Scientist: The target is a bacterial nucleotidyltransferase, with this sequence: MGNKTSIDIELLKQFCQKYHIRKISIFGSYLTDKYDESKSDIDLLAEFDKEHVPDLFSFSGMELELSESLGHKIDLRTAGDLSRFFRDDVLKKAKVIYEQ

The starting minibinder is: SDDDEENEKIAEILYLMIRYIRRAAGDGLDDSPLFRVRLDQLLRYVRRFAGLVDRDTLRRLLRKLEDLRDDIRDRDARKRADRIIKIVRKALR

Backbone model:
Amino acid sequence: MGNKTSIDIELLKQFCQKYHIRKISIFGSYLTDKYDESKSDIDLLAEFDKEHVPDLFSFSGMELELSESLGHKIDLRTAGDLSRFFRDDVLKKAKVIYEQ
Amino acid sequence: SDDDEENEKIAEILYLMIRYIRRAAGDGLDDSPLFRVRLDQLLRYVRRFAGLVDRDTLRRLLRKLEDLRDDIRDRDARKRADRIIKIVRKALR
Repeated sequence: MGNKTSIDIELLKQFCQKYHIRKISIFGSYLTDKYDESKSDIDLLAEFDKEHVPDLFSFSGMELELSESLGHKIDLRTAGDLSRFFRDDVLKKAKVIYEQ
Repeated sequence: SDDDEENEKIAEILYLMIRYIRRAAGDGLDDSPLFRVRLDQLLRYVRRFAGLVDRDTLRRLLRKLEDLRDDIRDRDARKRADRIIKIVRKALR
């Protein structure tokens, strides 16, 4: 396999501004040697402003929009959606891409 | 057409919602308050959109909801999933 898909940081920043995402981070296999361009999702962790927390329909629509815009399958998560077994480790290791 | 594209987008969003909830169940979160909120949100949108999508979409939605129900271990959450399934089955009559 070739190099990892490059993430369009300016597009992601504009997306966060549009949807009032205060902070977005990469986690999971993208940060590791185990990332497989043909199989792997890009895992993103979103933190929203308190006044703009979406319901699941809106959140899933955001995930679909972002996947289409980036041209790669995105797995969009929040801290509450993470496994209790892995939550602390994910939060510790996640790499912040954009924060307001 | 624009209507067909919008209906396909609605269906895709509903499928993504189900996938999110299934992942949470597989991660052992099906007894959490957030999981119940997510199911209530799914119920609300399925109720709203079940009459707007075609029968093939409803059948696919039903299969995905049945898979979700099978992943849920928490009794109260499973009853919520059953209510959603009932809505779709009724729409298929």

Colleague: Every structure and every change in binding here is a prediction, and none is a measurement.

Scientist: What does R38Q+Q41N do to the binder?

Colleague: Predicted affinity rises, and this mutant becomes the incumbent, the design that further edits build on. Both positions lie in the binder's second helix. Gln38 still rests against target Leu56 but gives up arginine's salt bridge to Asp81. Gln41 hydrogen-bonds to the target backbone at Leu56, whereas the shorter Asn41 bonds to Asp55 and the Phe57 backbone. Elsewhere, binder Arg19 gains a salt bridge to target Asp75, while binder Asp27, Leu34 and Tyr45 lose contacts. The shorter amide may fit better, but the edits aren't tested separately.

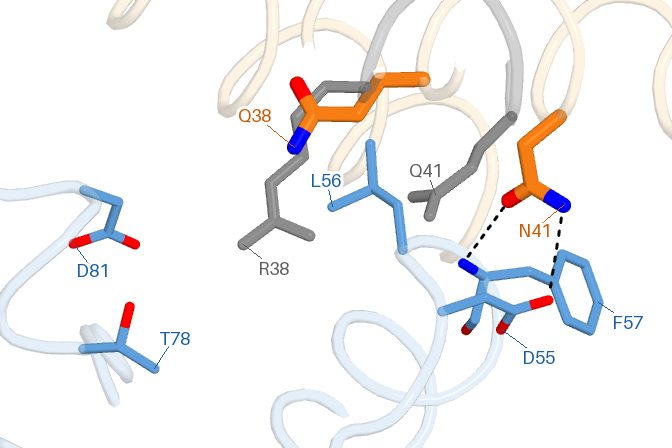
R38Q+Q41N near target Asp55, Leu56, Phe57 and Asp81, with old side chains gray, new ones orange and target residues blue. These views use one predicted model apiece and draw its polar contacts as dashes; the text follows the consensus of the predictions, so the two can differ.

Scientist: How about L16F+R23A+Y45R?

Colleague: Predicted binding is far weaker. In the incumbent, Leu16 lies against target Ser60 and Glu63, Arg23 pairs with target Asp75, and Tyr45 touches target Phe57. The mutant can't be placed reliably on the target, so there are no new contacts to show which edit does the harm.

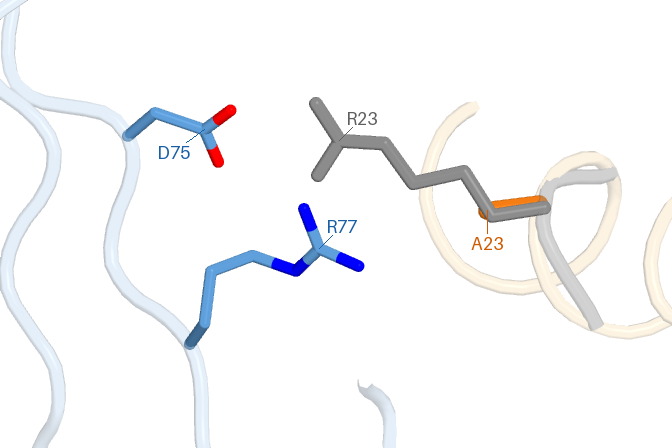
R23A near target Asp75 and Arg77, with the mutant laid onto the earlier design's pose.

Scientist: And R19K+Y20H+L65I?

Colleague: That is predicted to boost binding, and all three edits join the incumbent. In the first helix, Lys19 keeps arginine's salt bridges to target Glu63 and Asp75 without sitting close to the target's positive Lys73. His20, like tyrosine, lies against target Leu56 and Phe59, but its hydrogen bond goes to Glu63 instead of Asp81. Binder Met17 also gains a backbone hydrogen bond with target Ser60. Position 65, in the third helix, has no lasting contact before or after. Less repulsion and a better-placed hydrogen bond could both contribute.

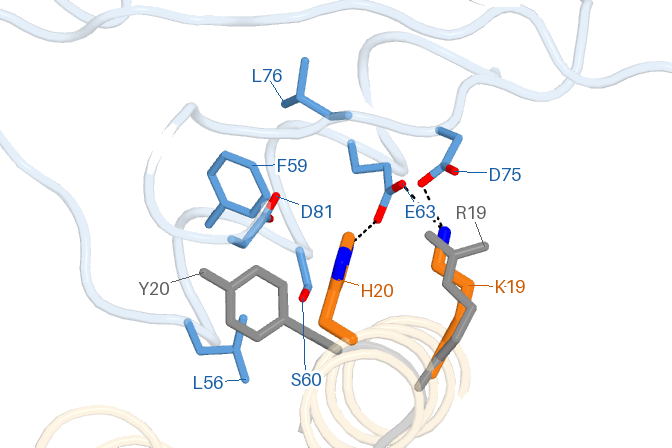
R19K+Y20H among target Leu56, Phe59, Glu63, Asp75 and Asp81.

Scientist: What happens with L16F+N41H?

Colleague: Predicted affinity falls, so the incumbent stays. Phe16 covers target Ser60, Glu63 and Leu64, as leucine does. His41, however, loses hold of the target, whereas the incumbent's Asn41 hydrogen-bonds to Asp55 and the backbone of Leu56 and Phe57. A rigid ring may suit that spot less than an amide, though the added bulk at 16 could also matter.

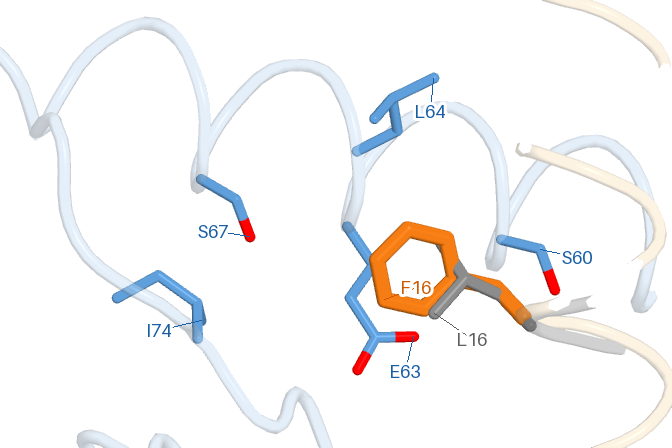
L16F beside target Ser60, Glu63 and Leu64.

Scientist: What about K9R+D56G?

Colleague: Predicted binding is about the same, and neither edit is kept. Arg9, in the first helix, preserves lysine's salt bridge to target Glu68 and also reaches Leu64. Binder position 56, in the third helix, doesn't engage the target as either residue.

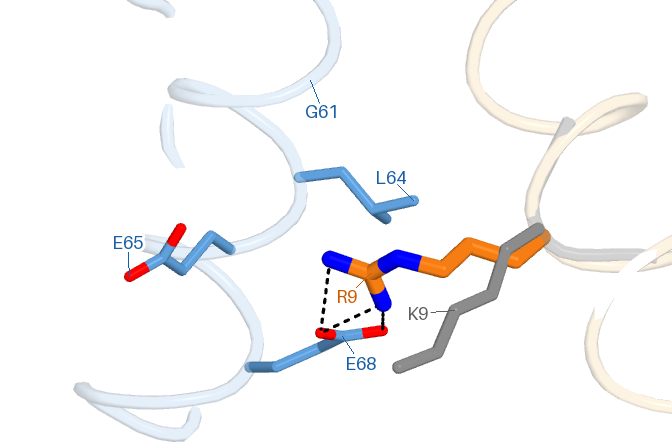
K9R beside target Leu64 and Glu68.

Scientist: And K9R+Y45K?

Colleague: Predicted affinity holds level, leaving the incumbent in place. Arg9 again adds contact with target Leu64. In the second helix, Lys45 takes tyrosine's place against target Phe57, plausibly using its hydrocarbon stem. Binder Asn41 lets go of target Asp55 and the Phe57 backbone but keeps its bond to the Leu56 backbone.

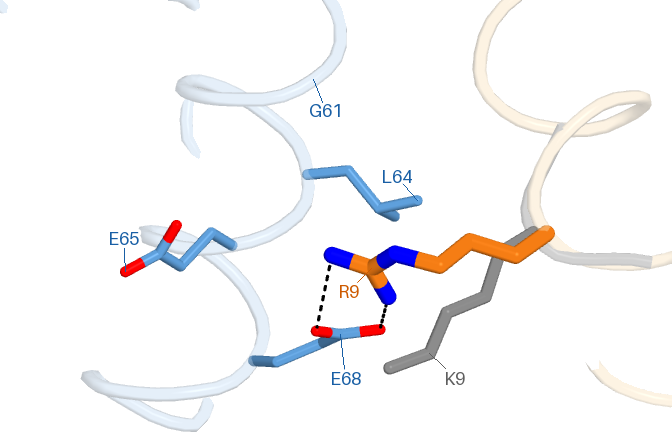
K9R with target Gly61, Leu64, Glu65 and Glu68.

Scientist: How does M17L+Q38K+F49L fare?

Colleague: There is no real change in predicted binding, so it isn't adopted. Leu17 reproduces methionine's contacts with target Leu56, Phe57 and Ser60, and Lys38 meets Leu56 as glutamine does. Shrinking Phe49, in the second helix, takes it off target Phe57, but binder Ile10 now touches that ring and may compensate. Binder Glu12 and Leu16 lose some packing.

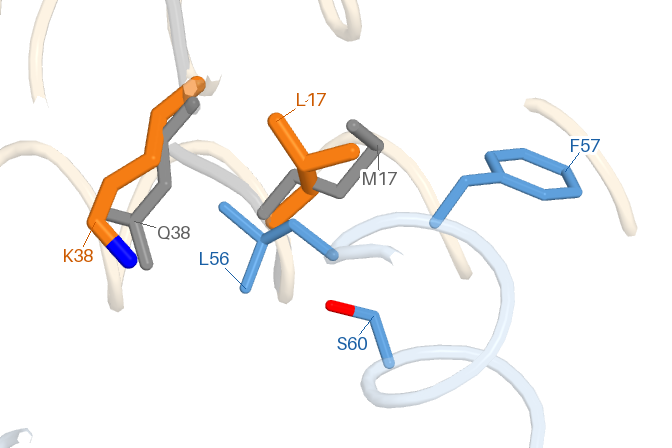
M17L+Q38K around target Leu56, Phe57 and Ser60.

Scientist: What does K9R+R44E give?

Colleague: Much the same predicted affinity, and the incumbent stands. Arg9 keeps target Glu68 and adds Leu64, as before. Arg44, in the second helix, pairs with target Asp55 in the starting design but has no stable contact in the incumbent. Nor does Glu44, which may be why the charge reversal is tolerated.

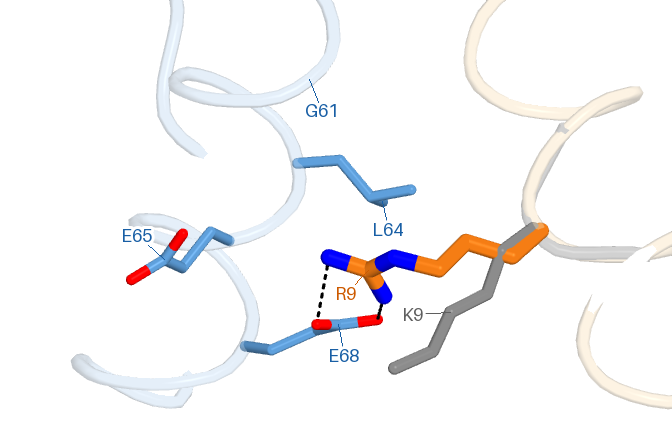
K9R near target Leu64, Glu65 and Glu68.

Scientist: And N41Q+Y45K?

Colleague: Predicted binding is essentially unchanged, so neither edit carries forward. Gln41 makes all of asparagine's hydrogen bonds and also leans on target Phe57, which Lys45 touches in place of tyrosine. Either amide seems to serve in this setting, a reason not to credit the earlier gain to Q41N alone.

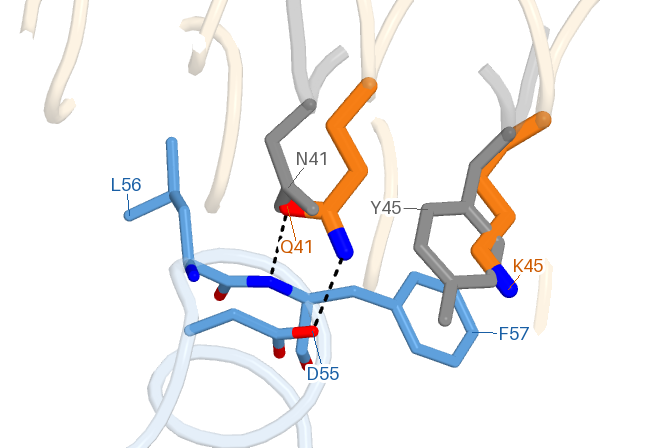
N41Q+Y45K beside target Asp55, Leu56 and Phe57.

Scientist: What about R22Y+Y45K+F49H?

Colleague: Predicted affinity hardly moves, and the incumbent remains. Position 22, in the first helix, makes no lasting contact either way. Lys45 stays on target Phe57, while His49 leaves it. The hydrogen bonds from binder Met17 to target Ser60 and from binder Asn41 to target Asp55 also disappear, with no evident net cost.

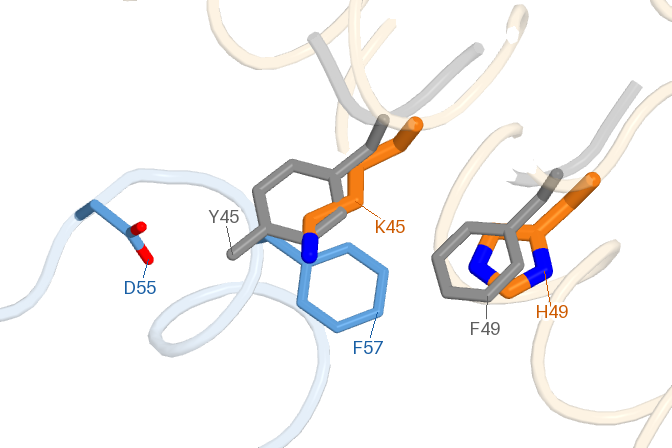
Y45K+F49H near target Asp55 and Phe57.

Scientist: And V37R+Y45K+F49H?

Colleague: It ties with the incumbent in predicted binding and is set aside. Neither valine nor arginine at 37, in the second helix, settles on the target. Again Lys45 keeps target Phe57, His49 loses it, and Asn41 drops its bond to target Asp55. The salt bridge from binder Lys9 to target Glu68 goes too, suggesting it is dispensable.

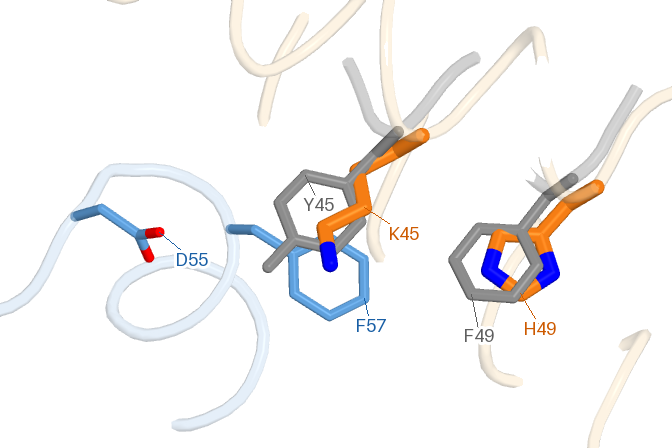
Y45K+F49H with target Asp55 and Phe57.

Scientist: What comes of E12K+Q38E+F49V?

Colleague: Predicted affinity stays about where it is, as does the incumbent. Lys12, in the first helix, only grazes target Leu64, which Glu12 rests on. Glu38 still meets target Leu56, as glutamine and lysine do, so charge seems unimportant there. Val49 leaves target Phe57 and binder Ile10 again steps in. Binder Lys9, Leu16 and Asn41 also shed contacts without an apparent penalty.

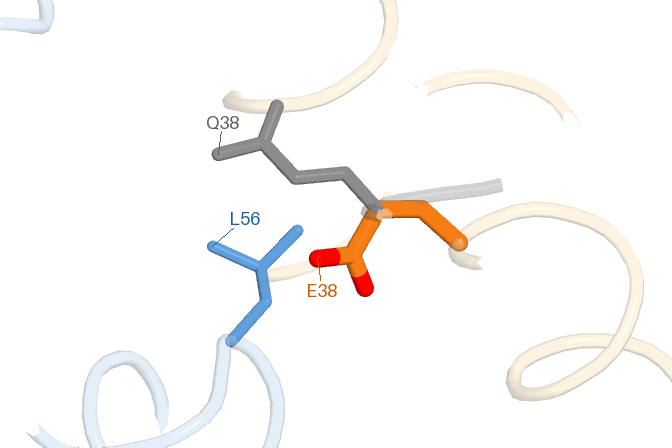
Q38E next to target Leu56.

Scientist: How about L16T+R23M?

Colleague: This pair is predicted to diminish binding and is dropped. Both edits sit in the first helix. The smaller Thr16 reaches only target Ser60, losing leucine's contact with Glu63 and Leu64. Met23 still lies against target Arg77 and removes the like-charge pairing, but it can't form arginine's salt bridge to Asp75. Contacts from binder Lys9, Glu12 and Ile13 are lost or shifted too. Poorer packing, the missing bridge or both may be responsible.

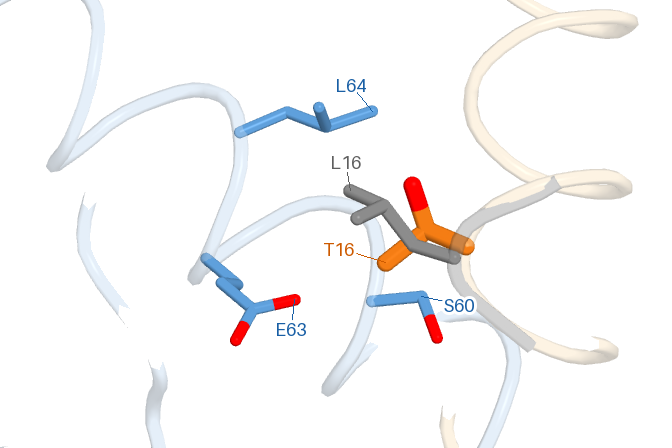
L16T beside target Ser60, Glu63 and Leu64.

Scientist: And L16E+Y45R?

Colleague: Predicted affinity falls sharply, so the incumbent holds. Glu16 still touches target Leu64, but it loses Ser60 and puts a negative charge beside Glu63, where leucine offers a nonpolar surface. Arg45 stays on target Phe57 and adds a salt bridge to Asp55, while binder Lys9, Glu12 and Asn41 lose contacts. Repulsion at 16 is a plausible cause. Still, both mutants containing Y45R fare very poorly, and both also alter Leu16, so the effects can't be separated.

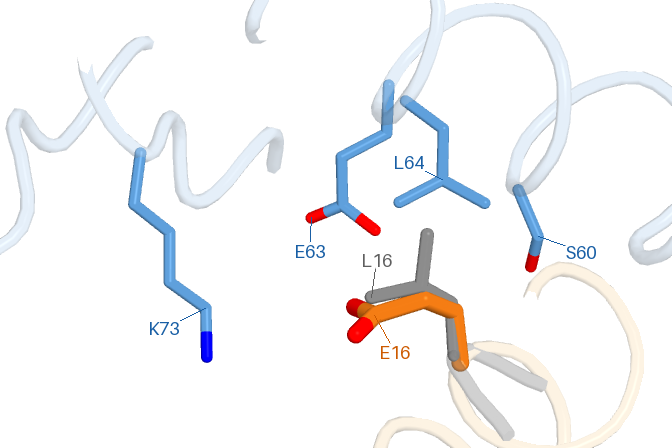
L16E among target Ser60, Glu63, Leu64 and Lys73.

Scientist: What does K9R+N41Q+Y45K do?

Colleague: It leaves predicted binding about the same and isn't kept. Arg9 adds target Leu64 to its Glu68 bridge, Gln41 retains asparagine's hydrogen bonds while adding packing against target Phe57, and Lys45 replaces tyrosine on that ring. Extra contacts don't necessarily raise predicted affinity.

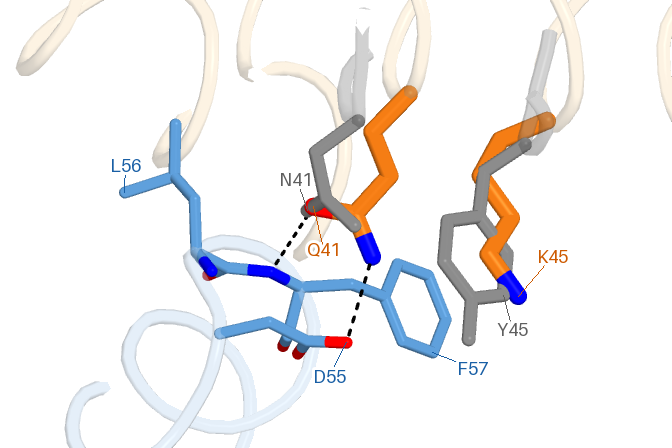
N41Q+Y45K with target Asp55, Leu56 and Phe57.

Scientist: And M17R+R23V+F49R?

Colleague: That mutant is predicted to diminish binding greatly and is rejected. In the incumbent, Met17 lies on target Leu56 and Phe57, Phe49 touches the same ring, and Arg23 pairs with target Asp75. No trustworthy bound arrangement emerges for the mutant, so the explanation is inference: arginine at 17 would push a charge into a hydrophobic patch, and valine at 23 can't make a salt bridge. Position 49 tolerates other changes, but arginine there isn't tested alone.

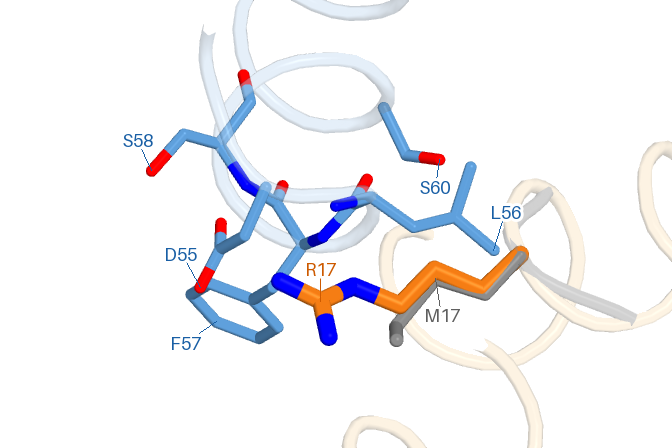
M17R near target Leu56, Phe57 and Ser60, with the mutant laid onto the earlier design's pose.

Scientist: Which design comes out best?

Colleague: The one carrying R19K+Y20H+R38Q+Q41N+L65I. Its predicted binding is stronger than the starting design's, and its interface is modelled with confidence. Its sequence is: SDDDEENEKIAEILYLMIKHIRRAAGDGLDDSPLFRVQLDNLLRYVRRFAGLVDRDTLRRLLRKIEDLRDDIRDRDARKRADRIIKIVRKALR

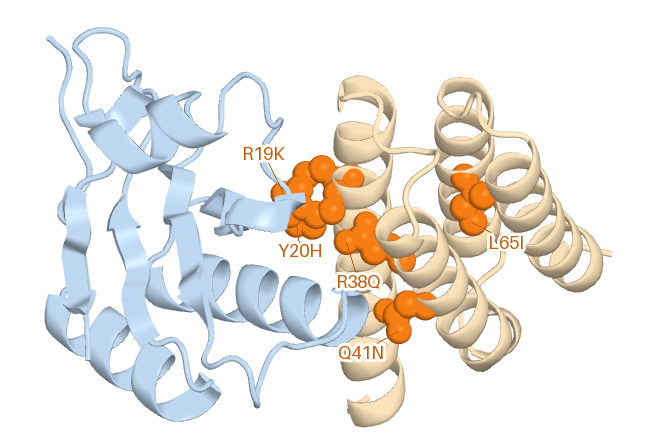
The whole final complex, with the target pale blue, the binder pale orange and side chains that differ from the start as orange spheres.

Scientist: So what does this target want from a binder?

Colleague: The predictions favor nonpolar cover along the target's helical surface from Leu56 and Phe57 to Leu64, supplied by binder Ile13, Leu16, Ile21 and methionine or leucine at 17. Beside that, they favor positive Lys19 and Arg23 facing the acidic patch of target Glu63 and Asp75, with His20 both packing and hydrogen-bonding. At binder position 41 they favor an amide, asparagine or glutamine, that can reach the target backbone. Binder positions 9, 12, 38, 44 and 49 are more forgiving, and 45 accepts lysine as well as tyrosine.

The warnings all come from combined edits, but the predictions argue against bulky, small polar or acidic replacements for Leu16, arginine at 17 or 45, histidine at 41, and giving up Arg23.